Mutating a minibinder against a SiaC family protein

The target is a SiaC family regulatory phosphoprotein domain-containing protein from Crocinitomicaceae.

Target sequence: MSVNIEASIKTPAINMSETDGSISIKGISIPEDPHEFYGPLIQAISEYKTTPAERTALNLHLEYFNTSSTLIIRNLIKELHGIKTKTELVVNWFFESDDEDMKEAGEEFALLFADIKFNVTPVDSFA

Starting minibinder: MSREELLRELRALLADIEAKIRSVEAGGSPGFTEEDLAELRDMAAEIRRGIELVEQGATSESFDAARSLYERQRRRFRRLVQ

This is the structural model for those sequences.
Amino acid sequence: MSVNIEASIKTPAINMSETDGSISIKGISIPEDPHEFYGPLIQAISEYKTTPAERTALNLHLEYFNTSSTLIIRNLIKELHGIKTKTELVVNWFFESDDEDMKEAGEEFALLFADIKFNVTPVDSFA
Amino acid sequence: MSREELLRELRALLADIEAKIRSVEAGGSPGFTEEDLAELRDMAAEIRRGIELVEQGATSESFDAARSLYERQRRRFRRLVQ
Repeated sequence: MSVNIEASIKTPAINMSETDGSISIKGISIPEDPHEFYGPLIQAISEYKTTPAERTALNLHLEYFNTSSTLIIRNLIKELHGIKTKTELVVNWFFESDDEDMKEAGEEFALLFADIKFNVTPVDSFA
Repeated sequence: MSREELLRELRALLADIEAKIRSVEAGGSPGFTEEDLAELRDMAAEIRRGIELVEQGATSESFDAARSLYERQRRRFRRLVQ
């Protein structure tokens, strides 16, 4: 199953390919109802965990996010951590090189999940 | 910074970016590539999104997101035109 949600003014783009084992969240995340917005992705990951791809990548290109999105993202990573023996799991946290706040956020997530391959990677621009 | 001030800053930056786009299109900015022009246009689109966040959003989160977006595009523009 795949998930393809276009970005909106307050919500990120979400793209998930079950066959490729790829999950991408990109943009601004300040949803008014975070559980409703992220619900389809949460459901897709729950189903994916049953028969995961050989390799799984969670790619995060967040421009800004609120506290409720932090909790959702943490829980998504935790769910994927639960199947790390079934799949080669990597989390890629991208930040624009001069965005120190986003770099620090990625480093905090990496510390929380020290036994996951968690890359905090600068880029010039998300464009 | 107030909402009115942020909106003013967003519109000022948009005007600067649009002026640069027009200069590049007219051949007035030697050394700018088609990739640079595409990047300028993307910055303008992002600033318009920021204006929309301020105009539609009544919450501190919308304001903070728009402020973050503004600072990002401001730095991006400076890097490109320097």

All structures and effects on binding described here come from computation, not from experiment.

The first design applies E52I/A65F/L69V to the starting binder, whose E52 rests against target I9, A65 lies against target I28 and Y64, and L69 grazes I28. It is far less likely to bind, by the model, and is set aside. No reliable bound arrangement emerges, so there are no new contacts to read. Phenylalanine may be too large for the space at position 65, but any of the mutations could be responsible.

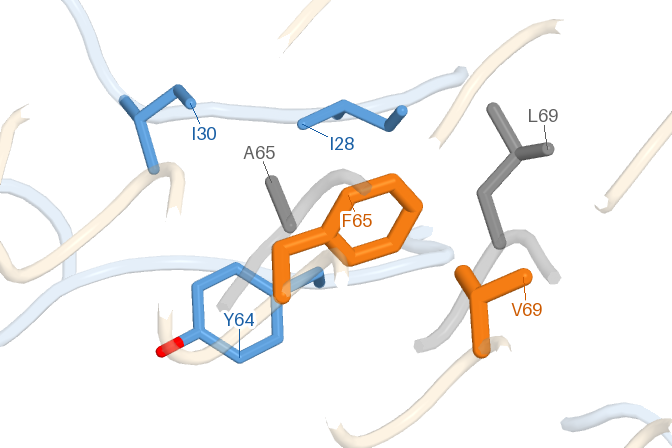
A65F and L69V are shown near target I28, I30 and Y64, with old side chains in gray, new ones in orange and target residues in blue. Dashes in these pictures mark polar contacts in a single prediction; the text follows the consensus of the predictions, so the two can differ.

E52P/D64R changes binder E52, on helix 2 beside target I9, and binder D64, on helix 3 against target Y64. Predicted affinity decreases sharply, and the starting binder remains the current lead. Again the model cannot place the binder with confidence. Proline lacks the backbone NH that a helix uses for hydrogen bonding and may distort helix 2, although the charge reversal at position 64 could also hurt.

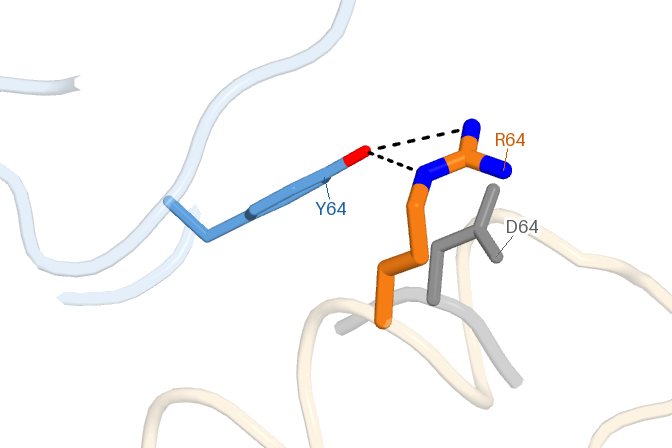
D64R is shown beside target Y64.

In E61R/S68G, the binder residues replaced are E61, which lies against target N66 and hydrogen bonds to it, and S68, which brushes target E63 and Y64. This design is predicted to bind much more weakly and is dropped. Its position on the target is uncertain. Arginine cannot accept a side-chain hydrogen bond as glutamate does, and glycine tends to loosen helices, so both are plausible causes.

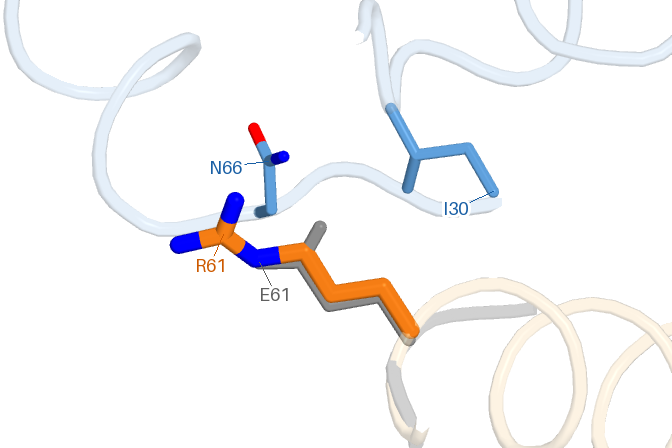
E61R appears near target I30 and N66, with the variant superimposed on the earlier design's pose.

Next comes R72K/Q73Y, on helix 3. Binder R72 forms salt bridges with target E63 and E96 and hydrogen bonds to the E63 backbone, while Q73 has no lasting contact. Predicted affinity increases, making this the current lead. K72 keeps only the E96 salt bridge, and Y73 finds no regular partner. Elsewhere, binder D42, L69 and R76 now lie against target A127, I28 and E96, respectively. The smaller lysine may let the helices settle against the target, though its effect cannot be separated from the tyrosine's.

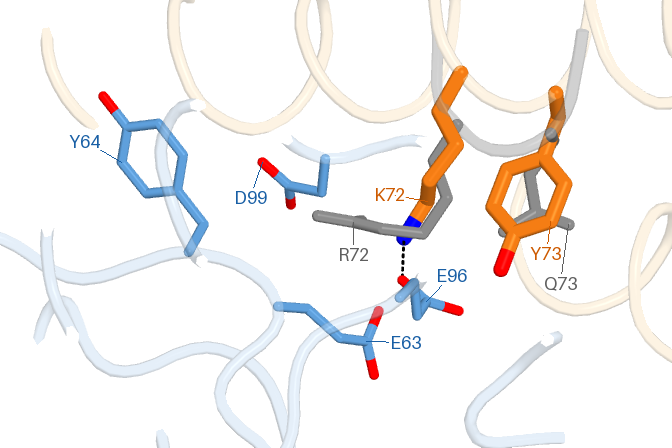
R72K and Q73Y are shown with target E63, Y64, E96 and D99.

R49K/S62A builds on that design, in which binder R49 touches target I9 and I28 and pairs with E63, and binder S62 skims target K10 and I30. The result is predicted to bind more tightly, and both mutations are carried forward. K49 retains I9 and the E63 salt bridge but leaves I28, while A62 touches as lightly as serine did. The contacts do not explain the gain; alanine's preference for helices is one possibility.

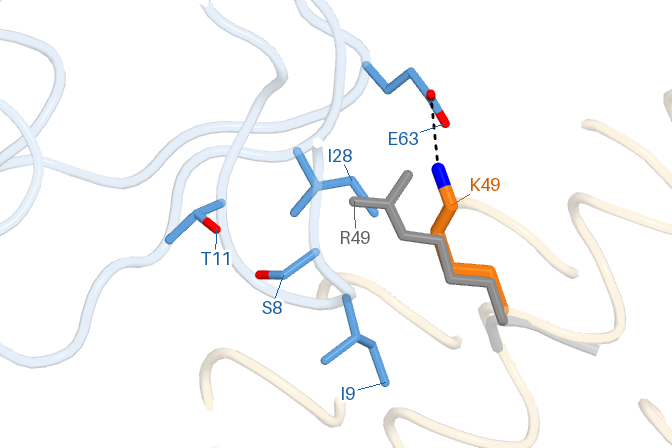
R49K is shown among target S8, I9, T11, I28 and E63.

E39A/A45M/E46R alters helix 2. Binder E39 and A45 make no persistent contact, while E46 sits close to target E63, another negative charge. By the model, this design is more likely to bind, and it becomes the current lead. R46 now lies against E63 in a salt bridge, while A39 and M45 have no regular partners. Binder K49 regains target I28 and K72 reaches target D98 and D99, though R76 no longer nestles against target E96. Turning repulsion into attraction is the likeliest explanation, but E46R is not tested alone.

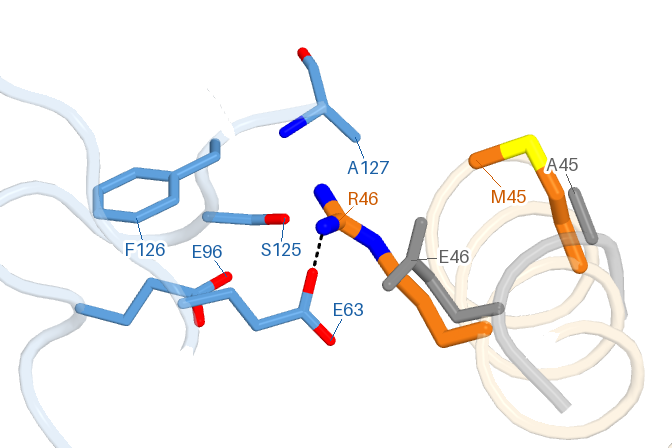
E46R and A45M are shown with target E63, E96, S125, F126 and A127.

Q56F/L69Y puts aromatic rings at binder Q56, at the fringe of target I9, and L69, which contacts target I28 and E63. Predicted affinity decreases, so neither is kept. F56 still only grazes I9. Y69 hydrogen bonds to E63 but gives up I28, and binder R46 and K72 lose their close fit with target E63 and D99. Binder L53 gains target I28, and the G57 backbone bonds to target K10. The tyrosine may intrude on the arrangement around E63, costing more than the new contacts return.

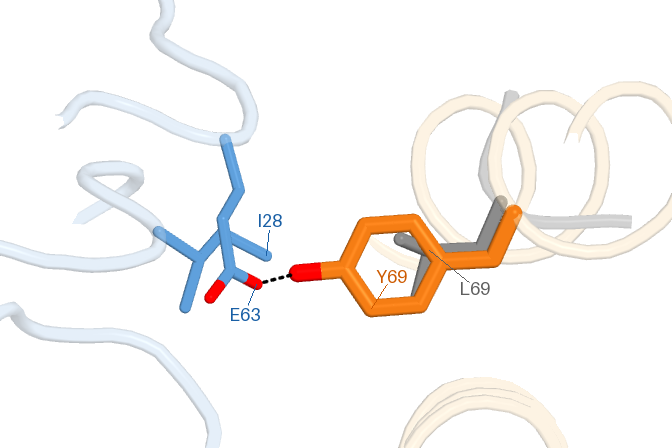
L69Y is shown with target I28 and E63.

E34A/Q56E changes binder E34, which has no stable target partner, and revisits Q56 at the edge of target I9. Predicted affinity is about the same, and the current lead stays. A34 gains no contact and E56 remains marginal, which probably explains the indifference.

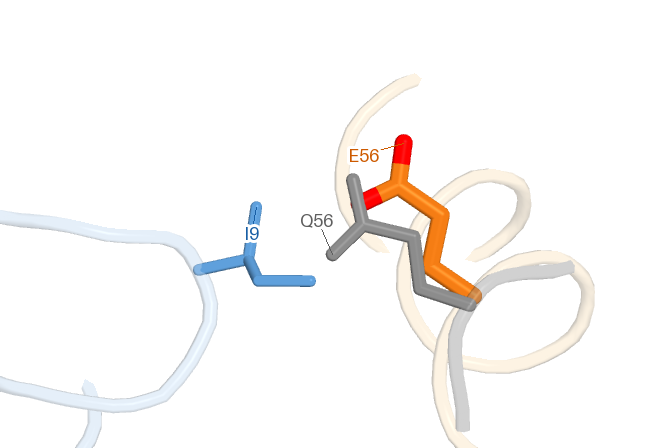
Q56E is shown beside target I9.

S2T/Q56E pairs the same mutation near target I9 with one at binder S2, a loop residue outside the interface. The design is about as likely to bind, by the model, and is not adopted. T2 does not engage the target, and E56 again just brushes I9.

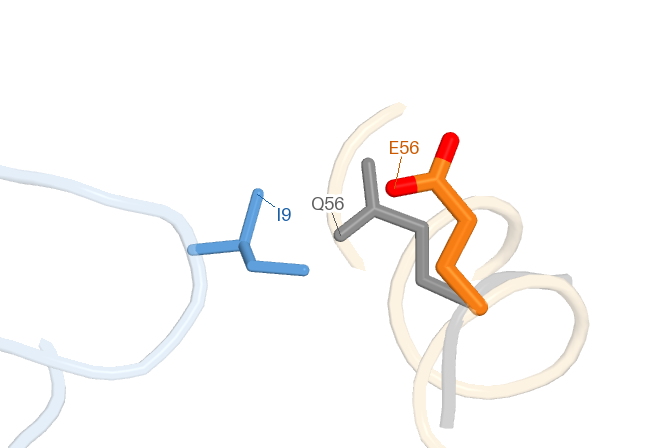
Target I9 is drawn next to Q56E.

S2T/E34A combines mutations at two binder positions that lack regular target contacts. Predicted affinity holds steady, leaving the current lead in place. Neither new side chain picks up a partner, so the interface presumably feels little difference.

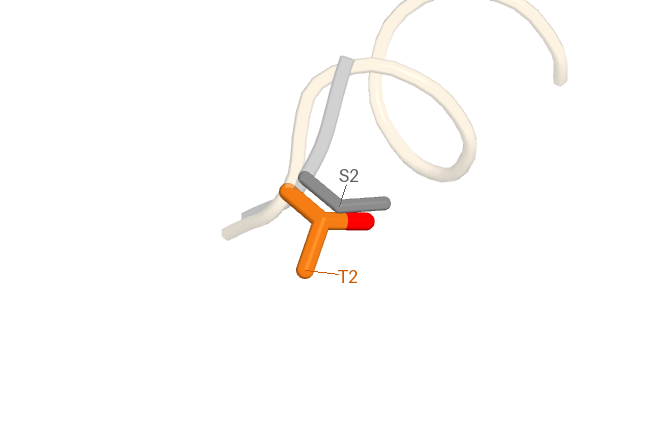
S2T is shown, with no target residue near enough to draw.

A26S/E34A brings in binder A26, on helix 1, which like E34 has no sustained contact. It is predicted to bind about as tightly as the current lead, which is retained. S26 and A34 also stay out of the interface, suggesting that these sites tolerate modest changes.

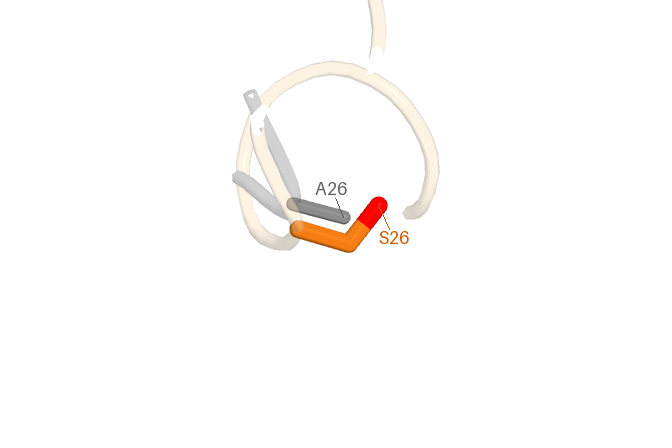
A26S is shown without target residues, as none lies close by.

A62F/A65M enlarges two alanines on helix 3: binder A62 lightly touches target K10 and I30, and A65 sits against target Y64. Predicted affinity falls steeply, and both alanines stay. The model finds no dependable way to seat this binder. As with A65F, crowding is a reasonable guess, since a small side chain may be what lets the helix approach the target.

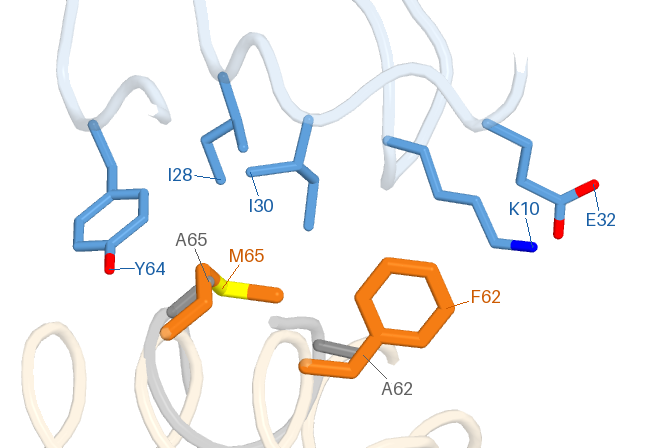
A65M and A62F are shown with target K10, I28, I30, E32 and Y64.

A65V/R76N changes binder A65, against target Y64, along with R76, which forms salt bridges to target E96 and D98. The design is predicted to bind far more weakly and is discarded. V65 touches both I30 and Y64, while N76 offers only a hydrogen bond to D98. Binder S68 loses its fit against Y64, as does K72 against D98 and D99, although R46 and K72 gain salt bridges to E96 and D98, respectively. The branched valine may nudge helix 3 out of place, and losing a positive charge probably reduces attraction to this acidic patch.

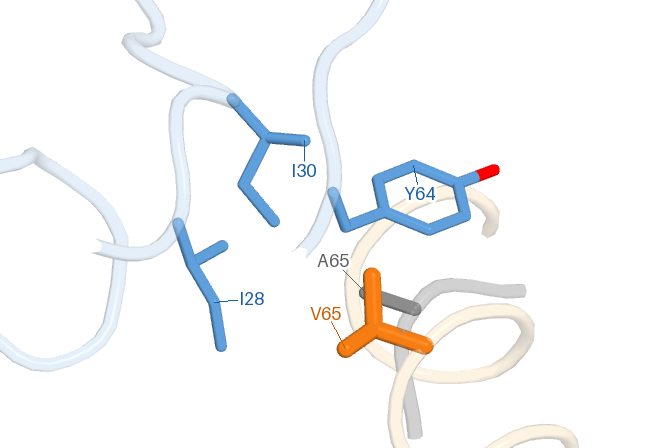
A65V is shown with target I28, I30 and Y64.

E52F/E61H/R76H replaces binder E52, against target I9; E61, hydrogen bonded to target N66; and R76, paired with target E96 and D98. Binding becomes much less likely, by the model, and the current lead stands. There is no trustworthy complex to inspect. Histidine is shorter than arginine and mostly neutral, so it probably cannot replace those salt bridges, but the other mutations may matter as much.

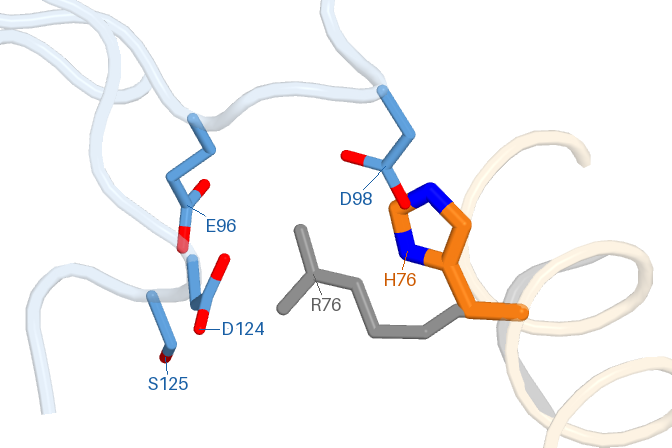
R76H appears near target E96, D98, D124 and S125, with the variant overlaid on the earlier design's pose.

A26S/Q56E returns to binder A26, outside the interface, and Q56, which skims target I9. Predicted affinity is essentially unchanged, and neither mutation is kept. S26 finds no partner and E56 stays at the margin of I9, so the interface is probably undisturbed.

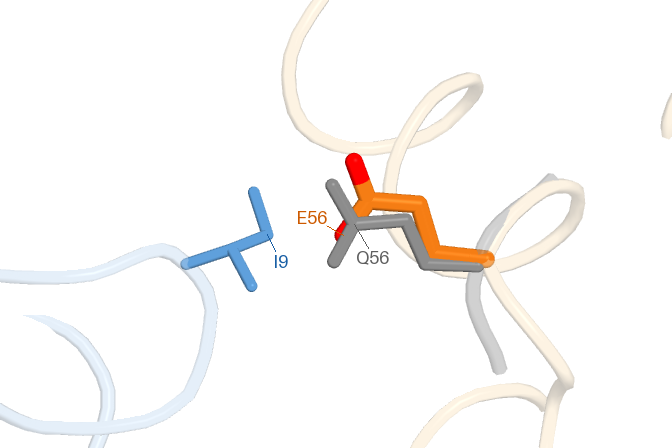
Q56E is shown with target I9.

R46F/Y73E changes binder R46, the salt-bridge partner of target E63, and Y73, which now skims target E63 and E96. A large decrease in predicted affinity follows, and the design is set aside. F46 lies against target E63, F126 and A127 but cannot form a salt bridge. E73 holds no contact, and binder K72 loses its fit against target D98. Removing a positive charge while adding a negative one likely suits this acidic surface poorly.

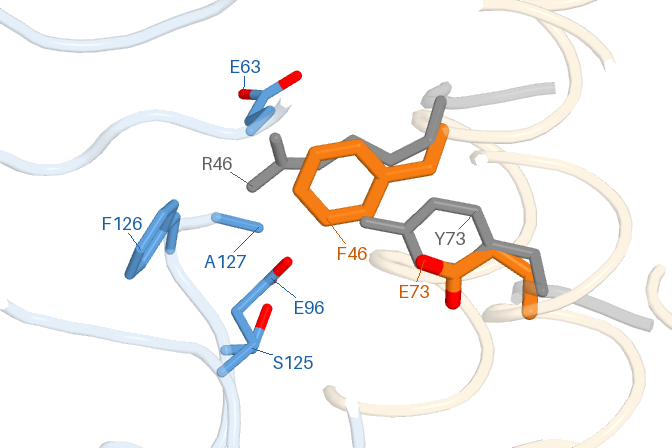
R46F and Y73E are shown with target E63, E96, S125, F126 and A127.

The best design overall carries E39A/A45M/E46R/R49K/S62A/R72K/Q73Y. It is predicted to bind far more tightly than the starting binder, and its interface is modelled with confidence.

Final minibinder: MSREELLRELRALLADIEAKIRSVEAGGSPGFTEEDLAALRDMAMRIRKGIELVEQGATSEAFDAARSLYEKYRRRFRRLVQ

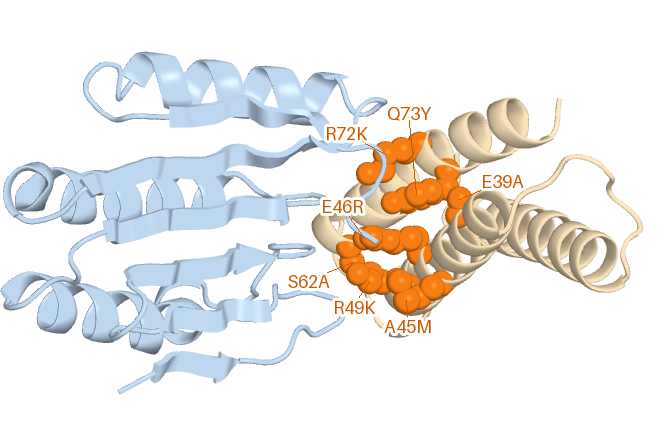
The whole final complex is shown with the target in pale blue, the binder in pale orange and the side chains that differ from the start as orange spheres.

The predictions favor positive charges facing this target's acidic loops and strand: binder R46 and K49 toward target E63, and binder K72, R76 and R79 toward the patch of target E96, D98 and D99. Alongside these, the favored design keeps binder E52 and L53 against target I9, a leucine at 69 against target I28, and hydrogen bonds from binder E61 and D42 to target N66 and S125. Small side chains appear to suit binder positions 62 and 65, with A65 and S68 fitting against target Y64. The changes to avoid, by the model, are added bulk at 62 or 65, an aromatic ring at 69, proline in helix 2, replacement of E61, and loss of positive charge at 46 or 76. Because every design combines mutations, each of these preferences remains an inference.